Scientist: This site on a prophage protein puts aromatic and aliphatic side chains beside acidic ones and exposed backbone. A binder has to cover the greasy parts while leaving the polar groups partners or water. Our candidate is a nanobody, with both chains numbered sequentially, not by an antibody scheme.

Target: MQIKVNNVQLVASPSEFRVTLLDLDDADSSVRTSDGRLNRDRVRVIRQIEIGWSALTTVQIKQILDAMEDVFFDFTFPDPKAGGYITRKMYVGDRPSPVAFERNGVLWWKDLKFTLTEQ

Starting nanobody: EVQLVESGGGLVQPGRSLTLSCAASGFIYDYGIMGWYRQAPGKQRELVAAIRFRRTHYADSVKGRFTISRDNAKNSIYLQMNSLRPEDTALYYCARIDNTPGSARIVWGQGTQVTVSS

The predicted pose of the binder on its target:
Amino acid sequence: MQIKVNNVQLVASPSEFRVTLLDLDDADSSVRTSDGRLNRDRVRVIRQIEIGWSALTTVQIKQILDAMEDVFFDFTFPDPKAGGYITRKMYVGDRPSPVAFERNGVLWWKDLKFTLTEQ
Amino acid sequence: EVQLVESGGGLVQPGRSLTLSCAASGFIYDYGIMGWYRQAPGKQRELVAAIRFRRTHYADSVKGRFTISRDNAKNSIYLQMNSLRPEDTALYYCARIDNTPGSARIVWGQGTQVTVSS
């Protein structure tokens, strides 16, 4: 899996990757008919991505965190609806909370996870 | 629940400056993107500036003239608008961009009018 941020491949392949399609409705255009059915004006379909890594070295996690520092960035990923790799402008909302552990004197970071949302 | 209240709009002459403020309630639990959008008459709402942590983003039309900033102690964001032009005339909205899984909603303030004319 070749994930890219601003056209640069991430240093480590994710262990968790999920694409969700969200229908963004125009609430002002949504009305119910006289029989109670909702007439829904779909404004946009956007991608939301959950991406995570089980374990990373300090060098790897720094490179991943640095890659996603911009408010908005280009993200290249395999999309099931498109049937291949696409690029979308994305943002990260939450600050990740990876967990540090030490093995044989080496510091590792586990459970790095992001939710990415299309702009 | 986040609530956003803008202030600082008004009528100004071209070339002058104006500072918009946005006070947020619930902001201390909000780690999403905060930003300013604007909507001119007959146009779609457009992003002006955004801030996440220490990173900022600006629309090309305002780069070098506008500055977004955040004051965590006051739970507020600001938009410093310098060298104002008539084309900056718009209703300016403070926004919080939600990043909850399964949701991509934007929380909007009420808007504050900025009018730039001689």

Colleague: Nothing here is measured in a lab: the structures and the effects of edits are all computed. The starting nanobody is our working design, and each variant is built on the working design and compared with it.

Scientist: Take H57M in CDR2. Binder His57 rests against target Val71 and Phe72. Is this variant predicted to retain less affinity?

Colleague: No, its predicted affinity is about the same, so we keep histidine. Met57 covers the same pair, suggesting that the imidazole ring is dispensable. Elsewhere, binder Arg52 gains a hydrogen bond to the target's Asp70 backbone, while binder Ala50 loses touch with Phe72.

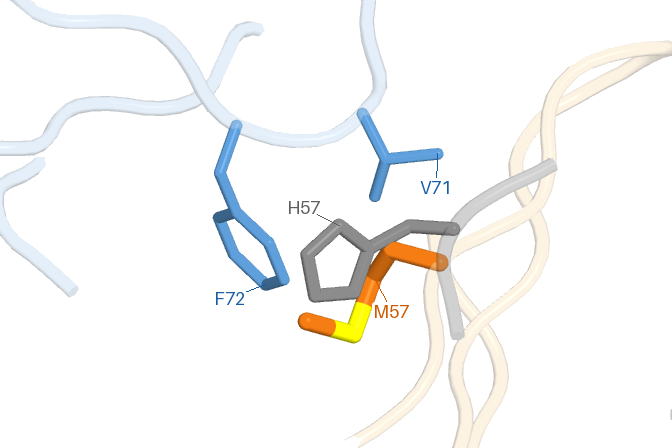
H57M, with the old side chain gray, the new one orange, and target Val71 and Phe72 blue. Each close-up shows one of several predicted models, with close polar atoms joined by dashes; a bond that most other predictions lack is treated as absent in the text.

Scientist: In I33P/N99S, binder Ile33 starts against target Val71 and Tyr91. Binder Asn99 touches target Tyr91 and Gly93, and hydrogen-bonds to Thr117 and the Thr115 backbone. How is the thermodynamic favourability of binding affected?

Colleague: It is predicted to be essentially unaffected, and neither edit is kept. Pro33 meets the same hydrophobic pair. Ser99 stays against Tyr91 and replaces the old hydrogen bonds with one to the Gly93 backbone, perhaps an even trade.

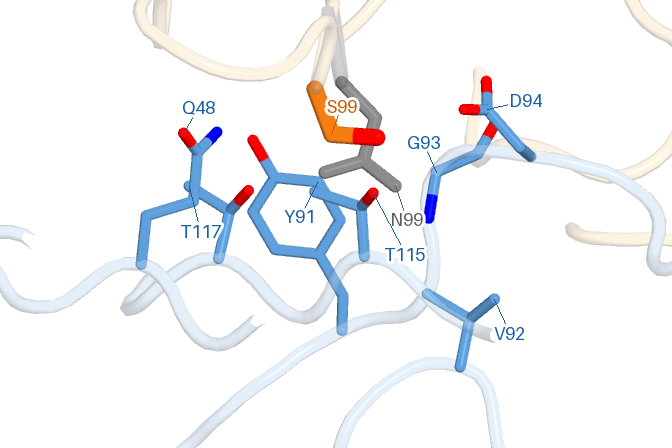
N99S near target Tyr91, Gly93, Thr115 and Thr117.

Scientist: Binder Ile51 only grazes target Val71, while His57 lies on Val71 and Phe72. Does I51F/H57L cost us any binding?

Colleague: Yes, a great deal is predicted to be lost. No reliable bound arrangement emerges, so contacts cannot explain why. Phenylalanine might distort CDR2, or leucine might fit poorly where flexible methionine is tolerated.

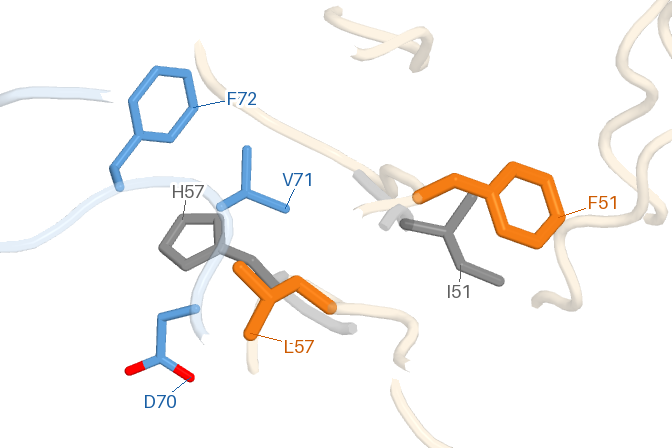
I51F/H57L beside target Asp70, Val71 and Phe72.

Scientist: Arg52, in the binder's CDR2, touches target Val92 and hydrogen-bonds to the backbone of Met68 and Val92. Does the R52M variant retain less affinity?

Colleague: Yes, it is predicted to retain far less, and its placement becomes uncertain. Methionine is long and flexible, but its side chain cannot donate hydrogen bonds to backbone carbonyls, which may be what is missing.

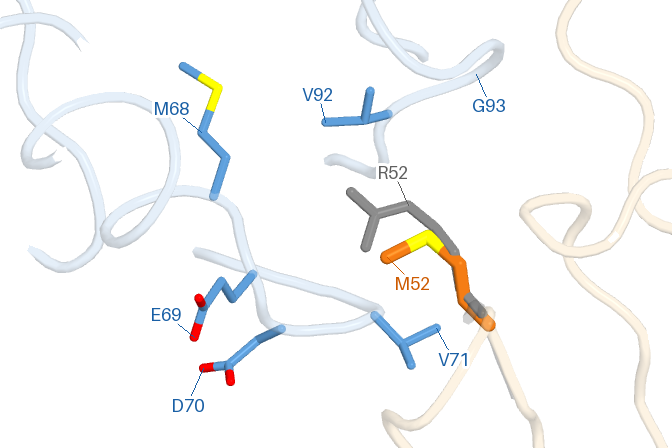
R52M near target Met68, Val71 and Val92.

Scientist: Also in CDR2, Ala50 contacts target Phe72, and Thr56 brushes target Val71. What does A50S/T56S do to the favourability of binding?

Colleague: The computed favourability falls sharply, leaving no dependable complex to inspect. A hydroxyl at position 50 may be costly to bury against an aromatic ring, but the two edits are not separated.

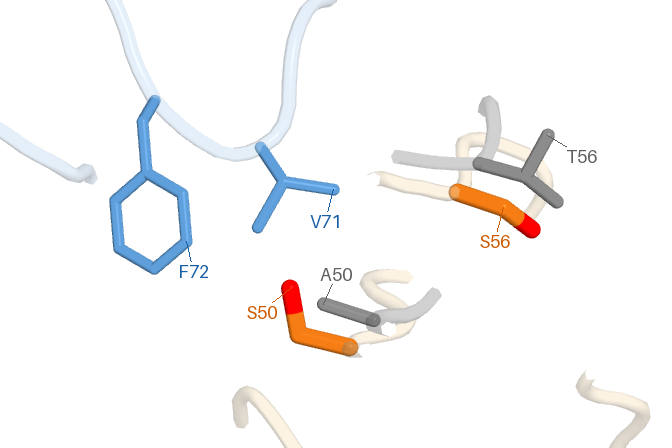
A50S/T56S beside target Val71 and Phe72.

Scientist: R52N/R55I replaces binder Arg52, with its bonds to the target backbone, and Arg55, which leans on target Glu69 and forms salt bridges with Glu69 and Asp70. Is there a cost in binding?

Colleague: Yes, a large predicted one, with no trustworthy placement. Asparagine has much less reach than arginine, and isoleucine cannot pair with a carboxylate. Removing both positive charges plausibly suits this acidic loop badly.

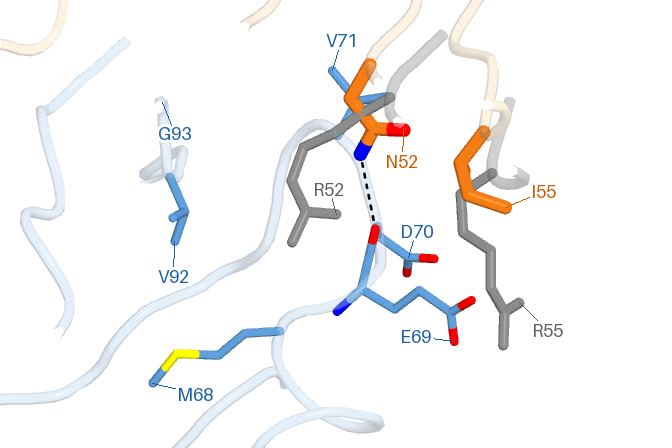
R52N/R55I near target Met68, Glu69, Asp70 and Val92.

Scientist: Tyr31, in CDR1, lightly touches target Gly93, Asp94 and Arg95, while binder Arg52 reaches Met68 and Val92. Does Y31R/R52Y leave us with less affinity?

Colleague: Yes, far less is expected, and the binding geometry is unresolved. An arginine at position 31 apparently cannot stand in for the one removed from CDR2.

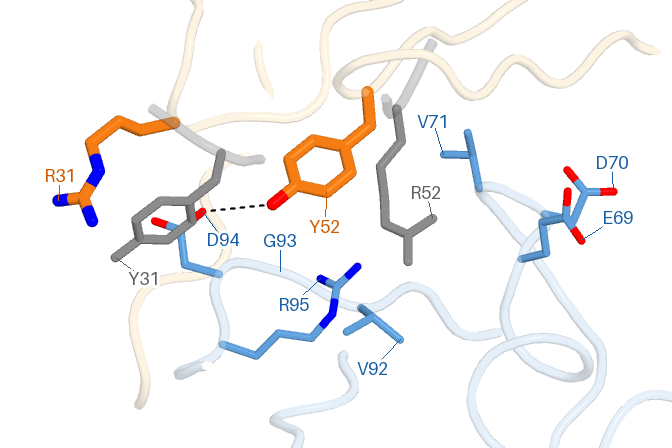
Y31R/R52Y with target Val92, Gly93, Asp94 and Arg95.

Scientist: How does favourability respond to A50L/R52V? Binder Ala50 sits against target Phe72, and Arg52 bonds to the target backbone.

Colleague: It is predicted to go down, and the nanobody shifts. Leu50 still meets Phe72, and Val52 lies against target Val71 and Gly93. Binder Ile33 moves from Val71 to Gly93, while binder Arg55 exchanges its salt bridges for hydrogen bonds to the target backbone at Asp70 and Val92. Arg55 may be partly filling the role of Arg52.

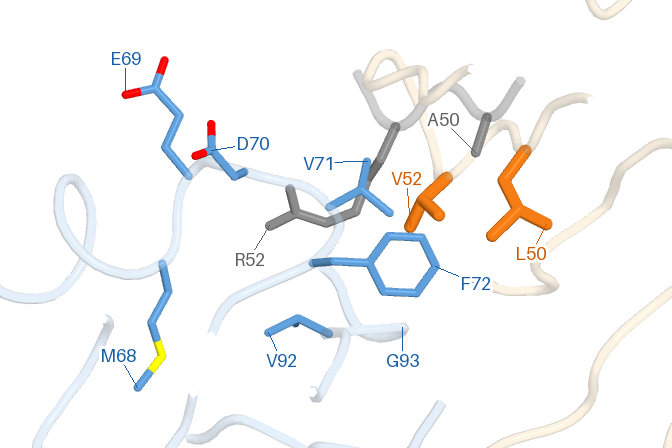
A50L/R52V near target Val71, Phe72, Val92 and Gly93.

Scientist: Does R52Y alone, replacing the arginine that bonds to target Met68 and Val92, cost us binding?

Colleague: Yes, the predicted loss is large, again without a credible complex. The earlier pair therefore does not need Y31R to fare badly. A rigid phenol probably cannot reproduce arginine's charge and hydrogen-bond geometry.

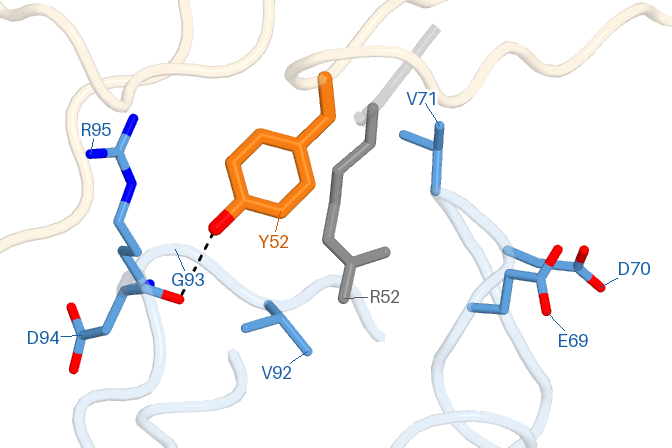
R52Y beside target Glu69, Asp70, Val71 and Val92.

Scientist: And R52V alone, replacing the same backbone-bonding arginine: does it retain less affinity?

Colleague: Yes, far less in the prediction, with no settled placement. A50L/R52V suffers less, so Leu50 seems to cushion the loss, perhaps by supporting the shifted arrangement against target Phe72. The working design is still the starting sequence.

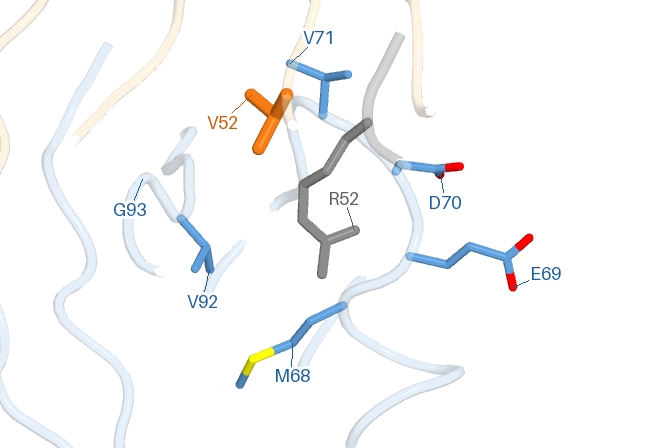
R52V near target Met68, Val71 and Val92.

Scientist: In Y31N/P101L, binder Tyr31 starts by skimming target Gly93 through Arg95, and Pro101 in CDR3 just reaches target Gln48 and Thr115. How is favourability affected?

Colleague: As modelled, it hardly changes, so neither edit is carried forward. Leu101 settles against target Gln48 and Glu50, while Asn31 only brushes Asp94. The added contact may be worth little, or the edits may offset each other.

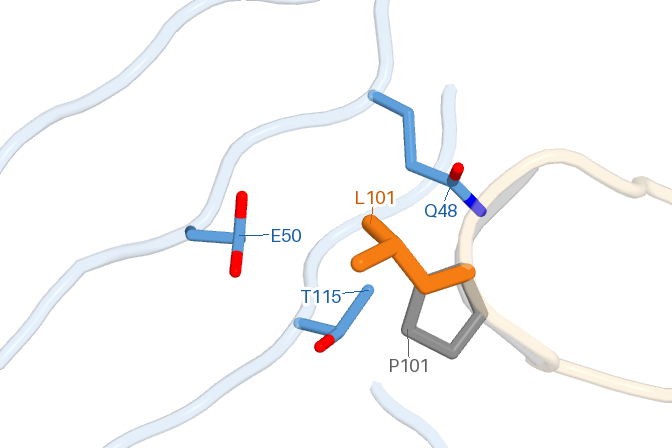
P101L with target Gln48, Glu50 and Thr115.

Scientist: Asp98, in CDR3, makes a backbone hydrogen bond with target Tyr91. Does D98S cost us anything?

Colleague: No, it gains predicted binding and becomes the working design. Ser98 keeps that bond. Binder Pro101 now rests on target Glu50, and binder Asn99 moves its packing from target Gly93 to Thr117. Since the bond itself is unchanged, the benefit may come from the loop settling differently or from less negative charge facing a partly acidic site.

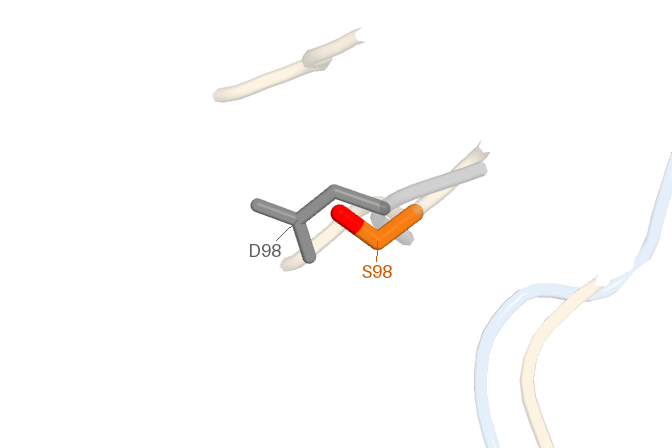
D98S, with no target residue close enough to be drawn.

Scientist: Binder Tyr31 now lies against target Asp94 and Arg95, and Ser103 in CDR3 has a backbone hydrogen bond to target Gln48. Does Y31F/S103I retain less affinity than this working design?

Colleague: Yes, predicted affinity drops, and we keep neither edit. Phe31 merely grazes target Gly93. Ile103 loses the hydrogen bond and only skims target Leu22 and Gln48, so its branched side chain may disturb the loop's shape.

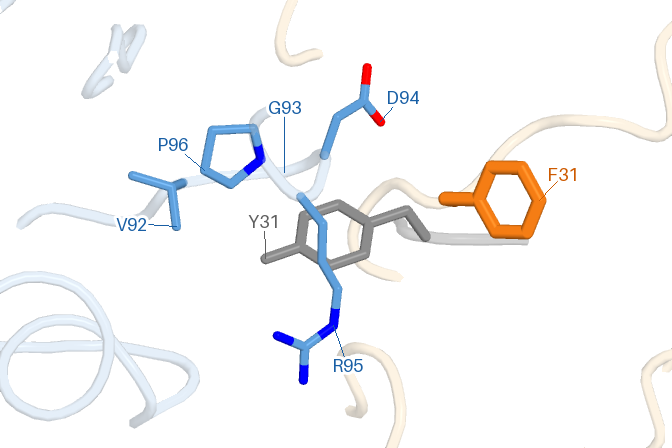
Y31F near target Gly93, Asp94 and Arg95.

Scientist: Binder Arg52 now bonds to the target backbone at Met68, Glu69, Asp70 and Val92, while Arg55 pairs with Glu69 and Asp70. What happens to favourability with R52L/R55K?

Colleague: It goes down in the prediction. Lys55 preserves the salt bridges, but Leu52 offers only nonpolar contact with target Val71. Binder Tyr31 also loses target Arg95, and binder Ala50 loses target Phe72. Removing Arg52 is the likelier cause, although this pair does not isolate it.

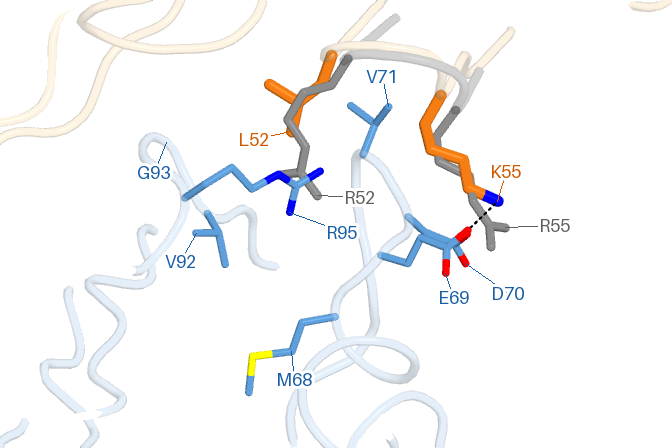
R52L/R55K beside target Glu69, Asp70, Val71 and Val92.

Scientist: Y31I/S103G replaces the binder tyrosine lying on target Asp94 and Arg95, and the serine bonded to target Gln48. Do we pay for that in binding?

Colleague: Yes, binding is predicted to weaken. Gly103 keeps the backbone bond, but Ile31 has no lasting target contact, and binder Arg52 loses its bonds to target Met68 and Glu69. Either a poorly fitting isoleucine or a more flexible CDR3 could be responsible.

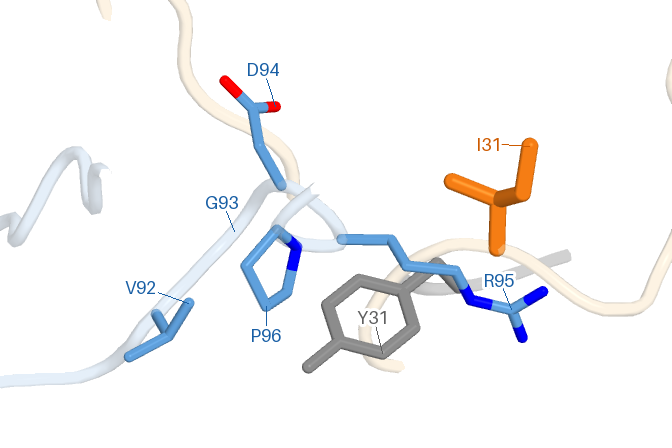
Y31I near target Gly93, Asp94 and Arg95.

Scientist: Y31F alone removes just the hydroxyl from the ring against target Asp94 and Arg95. Does that variant hold less affinity?

Colleague: No, it is expected to hold about the same, and Tyr31 stays. Phe31 only brushes target Gly93 and Asp94, so tyrosine's closer contact seems to matter little. That points to S103I as the likely liability in Y31F/S103I.

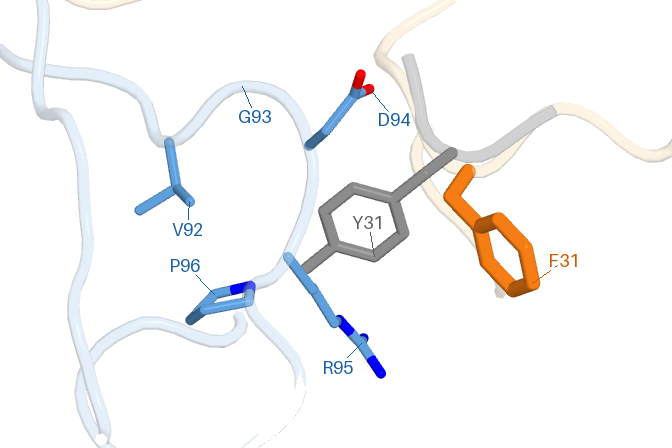
Y31F beside target Val92, Gly93, Asp94 and Arg95.

Scientist: Gly32 in CDR1 has no persistent target contact, and Ile97 in CDR3 touches target Tyr91. How does G32I/I97F affect favourability?

Colleague: Predicted favourability goes up, and both edits join the working design. Phe97 spans target Phe72 and Tyr91, while Ile32 still has no regular partner. Binder Arg55 adds packing against target Asp70, though binder Arg52 loses its Met68 and Glu69 bonds and binder Asn99 leaves Tyr91. Fuller coverage of the aromatic patch is a plausible reason, but Ile32 could also help by shaping CDR1.

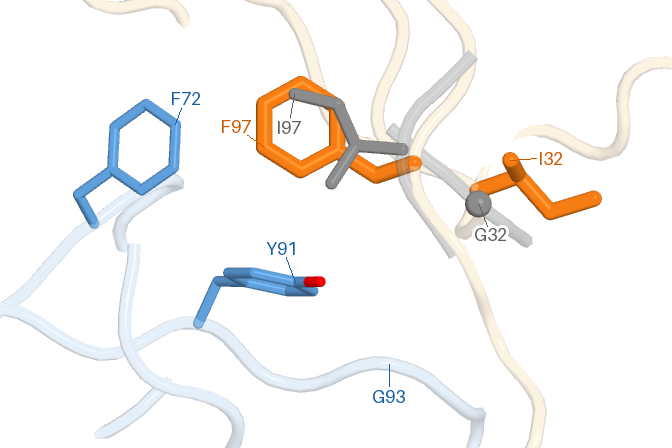
G32I/I97F with target Phe72, Tyr91 and Gly93.

Scientist: Phe53 in CDR2 makes no sustained target contact, and binder Asn99 now rests on target Gly93. Does F53S/N99S cost us binding?

Colleague: No, modelled binding improves, and both edits are kept. Ser99 hydrogen-bonds to target Gln48 and Thr117 and touches Tyr91, while Ser53 has no consistent partner. Those bonds may explain the gain, but F53S could contribute indirectly. N99S brings no net gain alongside I33P, where it bonds differently, so context may matter.

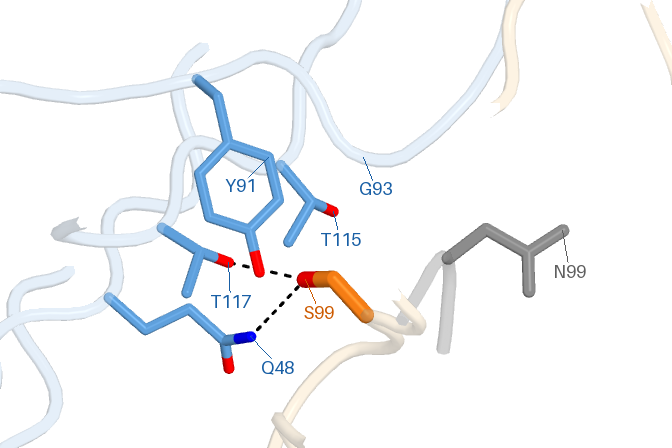
N99S near target Gln48, Tyr91, Gly93 and Thr117.

Scientist: Which design ranks highest overall?

Colleague: The one carrying G32I/F53S/I97F/D98S/N99S. It is predicted to bind far better than the start, with a confidently modelled interface.

Final nanobody: EVQLVESGGGLVQPGRSLTLSCAASGFIYDYIIMGWYRQAPGKQRELVAAIRSRRTHYADSVKGRFTISRDNAKNSIYLQMNSLRPEDTALYYCARFSSTPGSARIVWGQGTQVTVSS

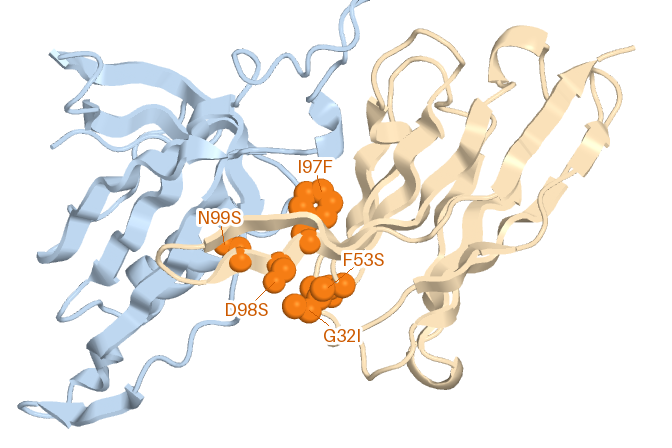
The final complex, with the target pale blue, the binder pale orange, and side chains that differ from the start as orange spheres.

Scientist: What does this target want from a binder, then?

Colleague: The predictions favour covering target Val71, Phe72 and Tyr91 with nonpolar or aromatic side chains, here binder Ile33, Leu47, Ala50, His57 and Phe97. Beside that patch, they favour a positive side chain at binder position 55 to pair with target Glu69 and Asp70.

They also favour binder Arg52, since every variant replacing it fares worse. Its hydrogen bonds may not be the whole reason, because in the final design it only lies against target Val71.

In CDR3, they favour small, neutral, polar residues at 98 and 99, and a loop shape that lets binder Thr100, Gly102 and Ser103 make backbone hydrogen bonds with target Gln48. Binder position 31 is more forgiving, accepting tyrosine or phenylalanine. The predictions argue against replacing Arg52, against isoleucine at 103, and against I51F/H57L, A50S/T56S and Y31I/S103G as pairs, whose individual edits remain unresolved.